Target, a HEPN domain-containing protein from Halomonas: MKQEDLQKLSEAILDMDSEAAYRSAISRSYYSAFHAIRELTSDAILDKAPQGSHAVLTAKLESQYGKAIAKHFHKMKRARNSADYDLHKTFFRKDATRMFSDRRFLLDQVAVVHKDLKDNKEEG

Starting design, a 75-residue minibinder: MTEEEYERIGELQAEMEGKGDSEKLRYLEEELIALLEKLLASGSAKTKEEREFIEALLAGTELDAKFIAEEIAAQ

Predicted structure:
């Protein structure tokens, strides 16, 4: 299974058009991004972390890609946490599509920085 | 590190899950930071892997706490 399969599932779930669907779509889209970033930041610590260390990944993002990218990921983590656990908060379709946009932005930014880091390391 | 020390870290992380209130989350993050600093200072993280895990988790939790503090200040 690939991380994109989680995003495809998220998009399909969104079409059910209920609050439960919006929450589920947020969660699946976040984890699509999480696994994509985990693969790009590949590290033995993350691979051995017993609890899938979202905080560890945030630190890796800050170290490798800068504070702005880490803060963007932090906001995505907060939104996913709320969707999974805050049953008294109301979620709308736009909250899910915002997560889709946040995921695309994050992955695009990491891809650009990642390519620059590889090019500089290979030239250095 | 002992299984009990790992379990304590996991308990704090689990309690932080579902905390939408920034003030309550900040409190829990500060508790986790203190625990992680204590584990490093006491030498409980005896292997390189354990130390690297605790250091990475500490750095990430401190960063999350900074972002939460910014959320609180913006209210």
């Amino acid at each position: 299974m690939k991380q994109e399969d989680l995003q495809k599932l998220s998009e399909a779930i969104l079409d059910m058009d209920s609050e439960a669907a919006y929450r589920s779509a947020i969660s699946r889209s976040y984890y699509s991004a999480f696994h994509a970033i985990r693969e790009l930041t590949s590290d033995a610590i993350l691979d051995k972390a017993p609890q899938g260390s979202h905080a560890v990944l945030t630190a890796k993002l800050e170290s490798q890609y800068g504070k702005a990218i880490a803060k963007h990921f932090h906001k995505m983590k907060r939104a996913r946490n709320s969707a999974d656990y805050d049953l008294h908060k109301t979620f709308f379709r736009k909250d899910a599509t915002r997560m889709f946009s946040d995921r695309r932005f994050l992955l695009d930014q990491v891809a650009v920085v990642h390519k620059d880091l590889k090019d500089n390391k290979e030239e250095g | 590190m002992t299984e009990e020390e790992y379990e304590r870290i996991g308990e704090l992380q689990a309690e932080m899950e579902g905390k939408g209130d920034s003030e309550k989350l900040r409190y829990l993050e500060e508790e986790l930071i203190a625990l992680l600093e204590k584990l490093l200072a006491s030498g409980s993280a005896k292997t390189k892997e354990e130390r690297e895990f605790i250091e990475a988790l500490l750095a990430g939790t401190e960063l999350d706490a900074k972002f939460i503090a910014e959320e609180i200040a913006a209210q």

The site is mostly helical. It includes the target's nonpolar I45, A49, P50 and V56, and a largely basic stretch with K67, K71, H74, K77, R78 and R80. Binder helix 3 runs along much of this surface, while the end of helix 1, the following loop and the start of helix 2 meet the target from R78 to Y85. All structures and binding effects here are computed predictions, not experimental measurements.

## Mutant 1: F67->W

Binder F67, in helix 3, rests against target K67, A70, K71 and H74. The predicted interaction with the target benefits greatly from F67->W, which is carried forward. W67 keeps the contacts with target A70, K71 and H74, although the binder's F67 and E70 links to target K67 are gone. The broader indole ring probably covers this patch better.

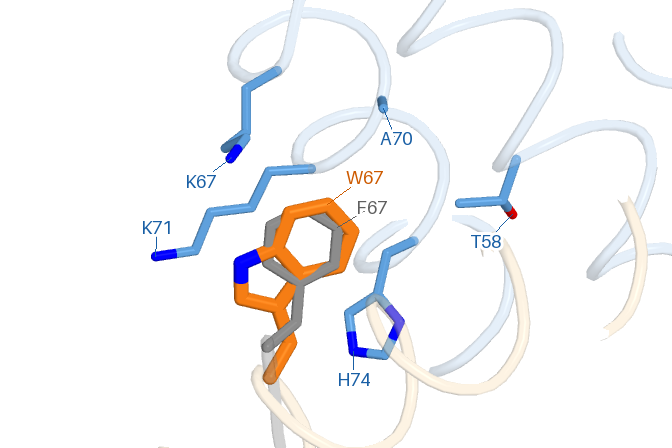
F67->W beside target K67, A70, K71 and H74, with the old side chain gray, the new one orange and target residues blue. Here and below, any dashes link polar atoms that lie close in one sampled model; only those that persist from model to model count as bonds in the text.

## Mutant 2: E49->D and L63->F

In helix 3, E49 touches target I45, and L63 lies against target T58 and E62. This mutant is expected to bind far less tightly than the best design so far. No reliable placement on the target emerges. A rigid ring may not fit the leucine's space, but the shorter acid could also be responsible.

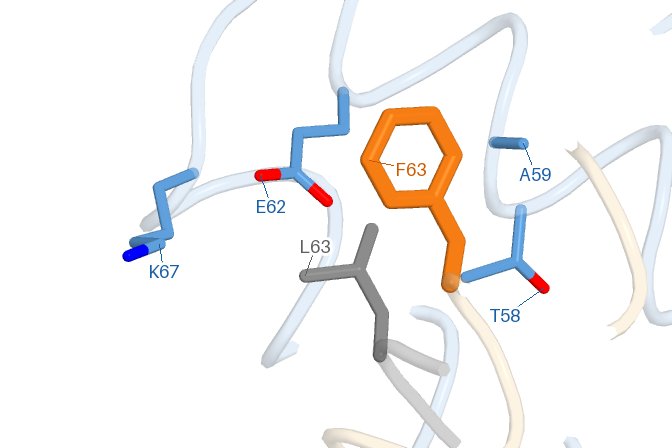
L63->F with target T58, A59, E62 and K67.

## Mutant 3: M16->L and D64->L

M16, in helix 1, only grazes target N81. D64, in helix 3, hydrogen-bonds to target H74 and forms a salt bridge with target K77. The computed binding outlook for this pair is negative. L16 remains peripheral, while L64 contacts target H54, A55 and H74. The added packing probably fails to repay the lost polar bonds, although neither substitution is tested alone.

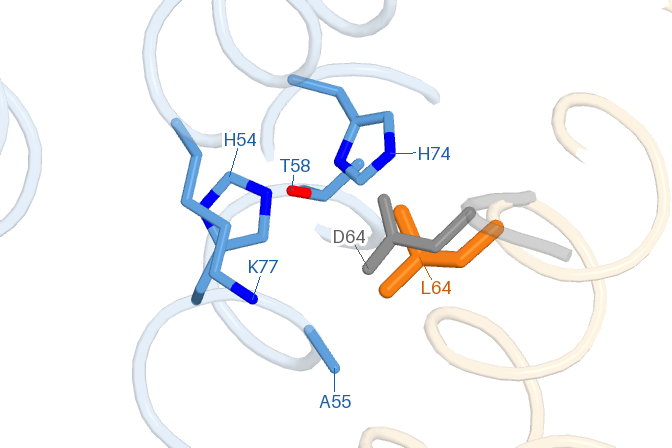
D64->L with target H54, A55, T58, H74 and K77.

## Mutant 4: W67->Y

Binder W67 covers target A70, K71 and H74. The predicted effect of W67->Y is much weaker binding. Tyrosine still meets target K71 and H74 but loses A70. Its smaller ring and polar hydroxyl may suit the patch poorly, so an aromatic side chain alone seems insufficient.

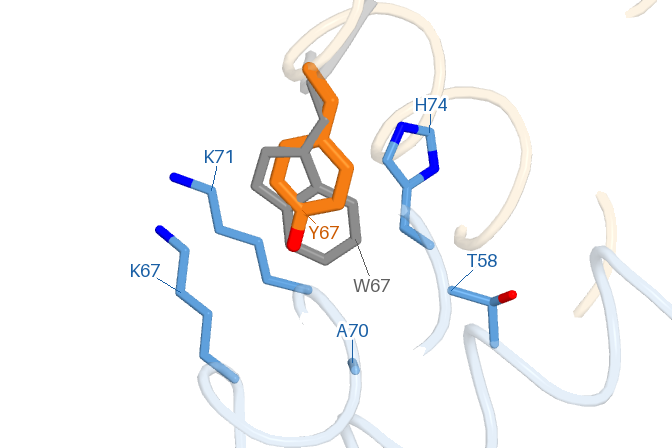
W67->Y with target T58, K67, A70, K71 and H74.

## Mutant 5: E17->M and F53->Y

E17, in helix 1, forms a salt bridge with target R80, a backbone hydrogen bond with N81 and a contact with Y85. F53, in helix 3, touches target A49 and V56. Engineered into the best design so far, the pair tightens predicted binding, and both substitutions are kept.

M17 lies against target H54 and K77 and makes a backbone hydrogen bond with R80. Y53 adds target P50, and binder M16 and K19 gain backbone hydrogen bonds with target N81. Better packing may outweigh the lost salt bridge, but the credit cannot be divided between the substitutions.

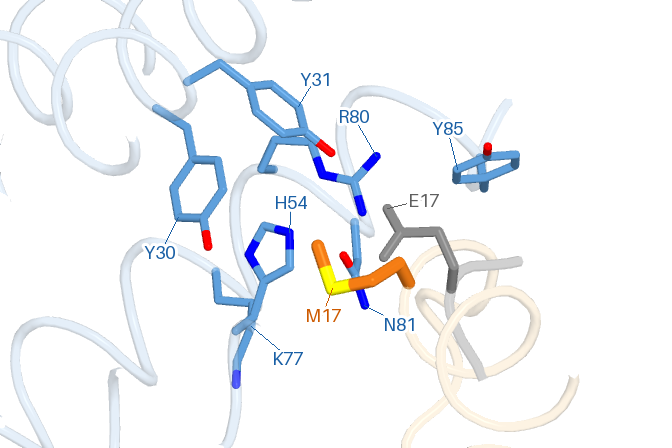
E17->M with target Y30, Y31, H54, K77, R80, N81 and Y85.

## Mutant 6: G10->S and M16->H

In helix 1, G10 lies just within reach of target Q51, and M16 has a backbone hydrogen bond with target N81. Predicted binding stays put, and the pair is not adopted. S10 sits more closely against target Q51, and H16 retains the bond to N81, plausibly because that bond does not use its side chain.

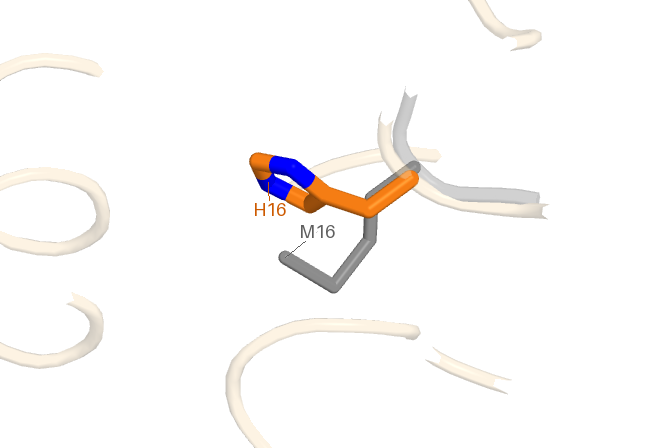
M16->H, with no target residue near enough to be drawn.

## Mutant 7: M16->S and D21->W

Binder M16 holds its backbone bond with target N81, while D21, in the loop after helix 1, brushes target R78 and D86. The modelled interaction suffers badly. W21 packs against target R78, but S16 loses the N81 bond, and binder M17 loses target H54 and R80. The bulky ring may displace this end of the binder, or serine may weaken helix 1.

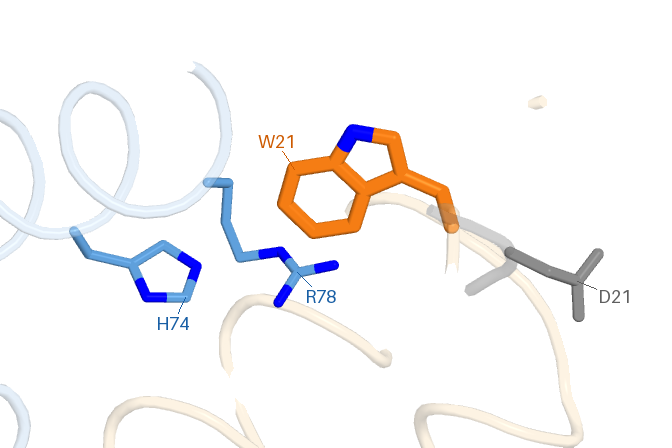
D21->W with target H74 and R78, the old binder superimposed on the new pose.

## Mutant 8: E52->V

E52, in helix 3, rests on target I45. The E52->V mutant is predicted to bind about as well as the best design so far, and it is not retained. Valine keeps target I45 and adds L46. Neither the charge nor a little extra nonpolar contact appears to matter much here.

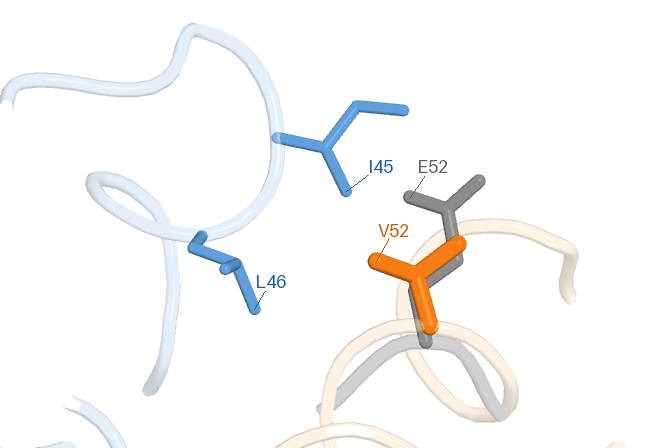
E52->V with target I45 and L46.

## Mutant 9: G18->P

G18, at the end of helix 1, has only slight contact with target Y85. The predicted outlook for G18->P is strongly negative. Proline packs against that tyrosine, but the hydrogen bonds from binder Q13 to target S53 and from binder M16 to target N81 disappear, as does M17's contact with target H54. Its constrained backbone probably distorts the end of the helix.

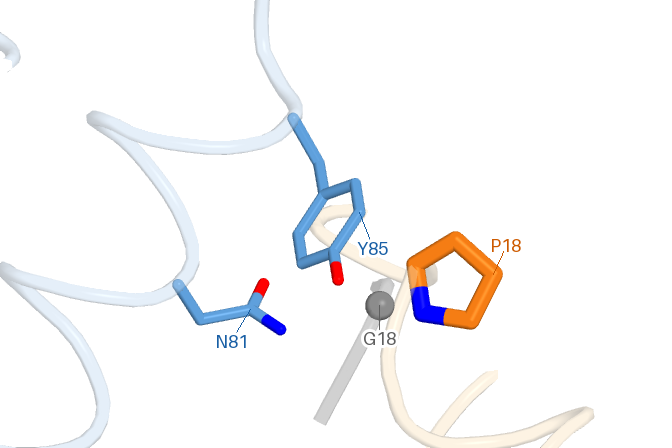
G18->P with target N81 and Y85.

## Mutant 10: W67->T

Binder W67 spans target A70, K71 and H74. The expected effect of W67->T is that binding becomes far weaker. The model finds no dependable bound arrangement. Threonine is presumably too small to cover the patch, which fits the earlier advantage of tryptophan over both smaller rings.

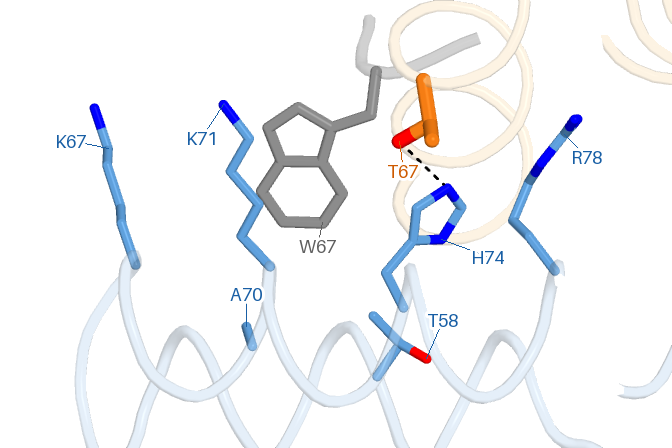
W67->T with target T58, K67, A70, K71, H74 and R78.

## Mutant 11: A56->M and D64->F

In helix 3, A56 touches target V56, and D64 bonds with target H74 and K77. Introduced together, the substitutions are predicted to loosen binding sharply. The binder's position becomes uncertain. Phenylalanine cannot make the aspartate's polar bonds, and either large side chain could crowd the interface.

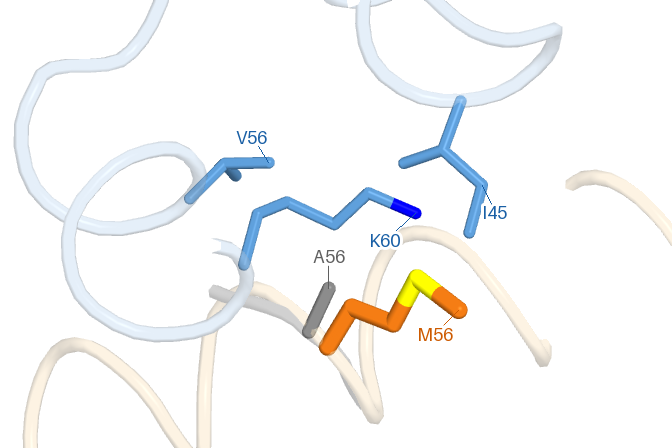
A56->M with target I45, V56 and K60, the mutant superimposed on the earlier design's pose.

## Mutant 12: G60->H and L63->Y

G60, in helix 3, faces target A55, T58 and A59 with little contact, and nearby L63 meets target T58 and E62. Modelled binding goes down steeply. No convincing complex forms. Helix 3 may run too close to the target here to accept rings, although both mutants with an aromatic residue at 63 carry a second substitution.

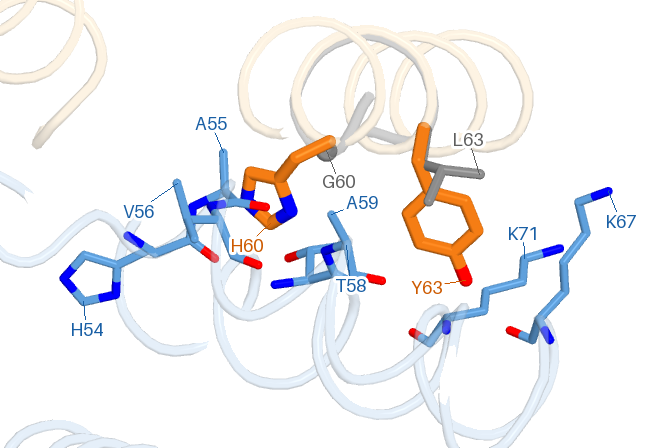
G60->H and L63->Y with target H54, A55, V56, T58, A59, K67 and K71, the mutant superimposed on the earlier design's pose.

## Mutant 13: M16->I and A56->T

Binder M16 makes its backbone bond with target N81, and binder A56 contacts target V56. The predicted interaction benefits, and both substitutions are carried forward. I16 and T56 keep the same partners, while binder I68 loses target R78, so the contacts do not explain the gain. Threonine may fill a small space that methionine would overfill, but its effect is not isolated.

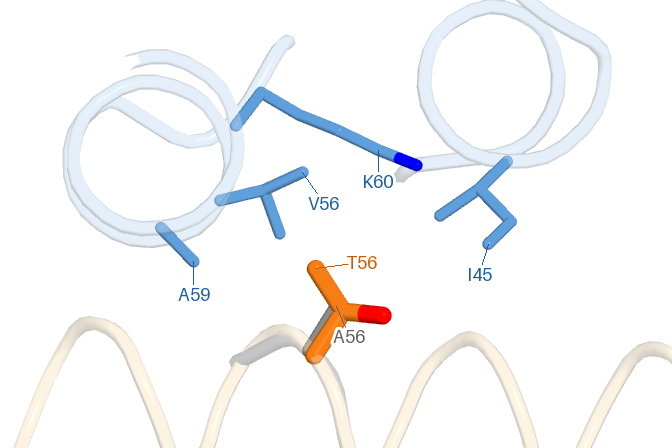
A56->T with target I45, V56, A59 and K60.

## Mutant 14: Q13->E and D64->A

Q13, in helix 1, now lightly touches target Q51 and S53, while D64 engages target H74 and K77. This mutant is expected to bind far more weakly than the best design so far. It cannot be placed on the target with confidence. Losing the carboxylate at 64 is a plausible cause, but this pair does not separate that loss from the new charge at 13.

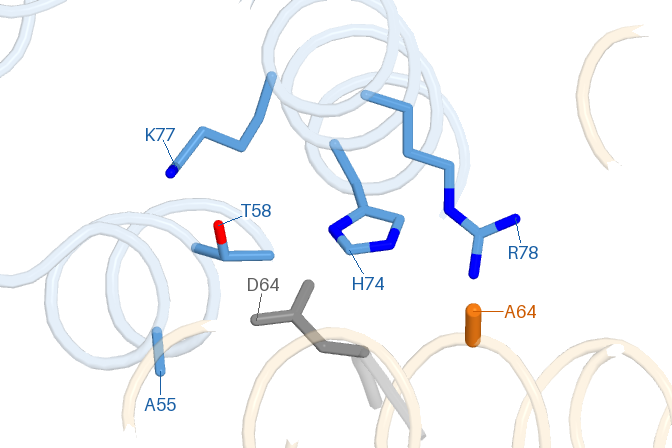
D64->A with target A55, T58, H74, K77 and R78.

## Mutant 15: M17->R and L57->Q

Binder M17 contacts target H54, K77 and R80, and L57, in helix 3, lies against target V56. The computed binding outlook is very unfavorable. R17 ends up near the like charge of target K89, and Q57 hydrogen-bonds to target R78. Binder Y53 also leaves target V56. These changes suggest a shifted binder, perhaps because arginine is repelled by the basic surface or because glutamine disrupts nonpolar packing.

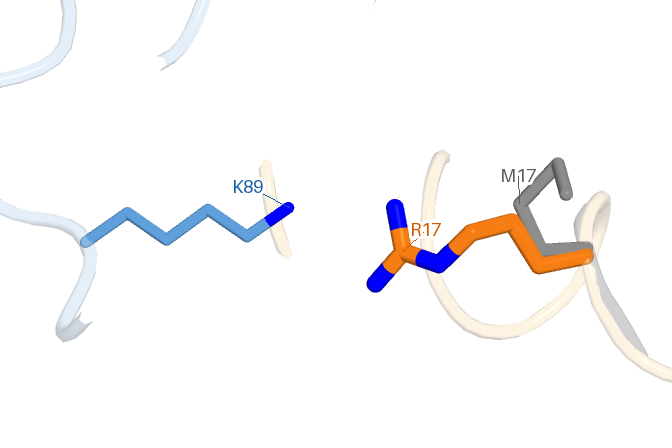
M17->R with target K89, the old binder superimposed on the new pose.

## Mutant 16: M17->D

Binder M17 packs against target H54 and K77 and has a backbone bond with R80. The modelled effect of M17->D is weaker binding. Aspartate keeps target H54 and the R80 bond but loses K77, and binder I16 loses its bond with target N81. Despite the positive charges nearby, a long, neutral side chain seems to serve better than a short acid.

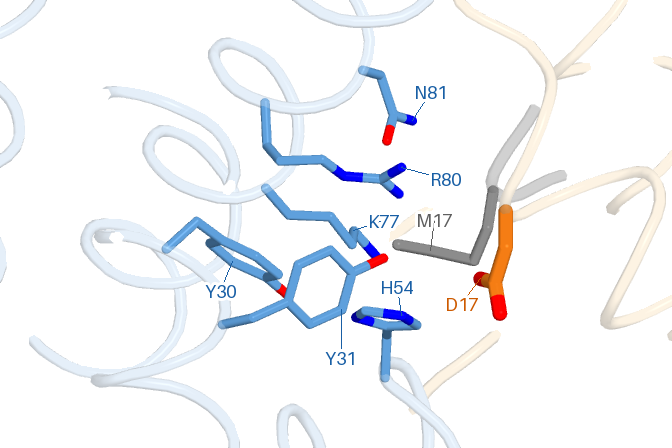
M17->D with target Y30, Y31, H54, K77, R80 and N81.

## Mutant 17: D64->A

Binder D64 packs against and hydrogen-bonds to target H74, and pairs its charge with target K77. Made alone in the best design so far, D64->A greatly loosens predicted binding. No trustworthy pose remains. This substitution is therefore enough to account for the result of mutant 14. Together with the leucine and phenylalanine mutants, it suggests that the carboxylate anchors helix 3.

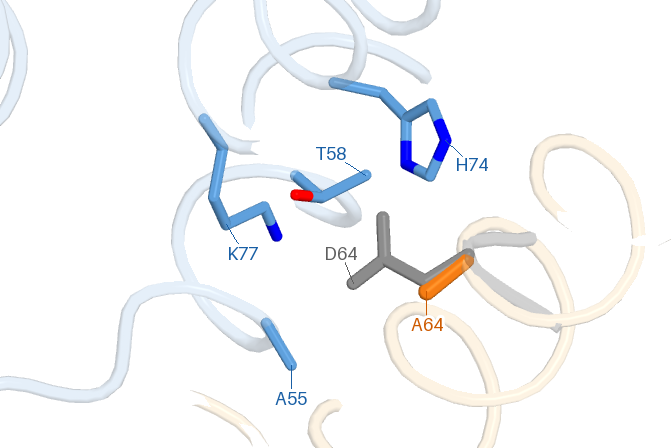
D64->A with target A55, T58, H74 and K77, the mutant superimposed on the earlier design's pose.

## The best design

The best design overall is mutant 13, which carries M16->I, E17->M, F53->Y, A56->T and F67->W. Its interface is modelled with confidence, and it is predicted to bind far better than the starting design.

Final sequence: MTEEEYERIGELQAEIMGKGDSEKLRYLEEELIALLEKLLASGSAKTKEEREYIETLLAGTELDAKWIAEEIAAQ

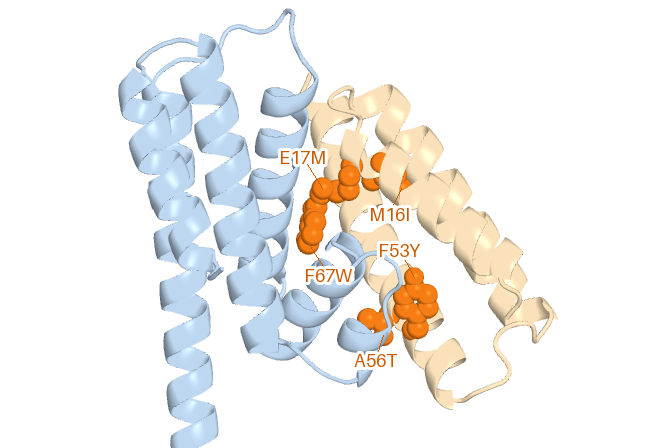
The final complex, with the target pale blue, the binder pale orange and the side chains that differ from the start as orange spheres.

## What the target favors

The predictions most clearly favor two residues in binder helix 3: aspartate at 64, bonded to target H74 and K77, and tryptophan at 67, covering target A70, K71 and H74. Binder E70 and E71 add salt bridges with target K71 and R78, though neither is varied. Around target V56, the favored design uses an aromatic Y53, a compact T56 and a nonpolar L57, with the support for each coming from paired substitutions.

In helix 1, the predictions favor methionine at 17 against target H54 and K77, along with backbone hydrogen bonds to target R80 and N81. Binder position 52 accepts either glutamate or valine, and position 16 accepts several side chains.

The models disfavor losing the acid at 64, shrinking the side chain at 67, proline at 18 and aspartate at 17. Paired substitutions also caution, less certainly, against arginine at 17, glutamine at 57 and bulky residues at 21, 56, 60 and 63.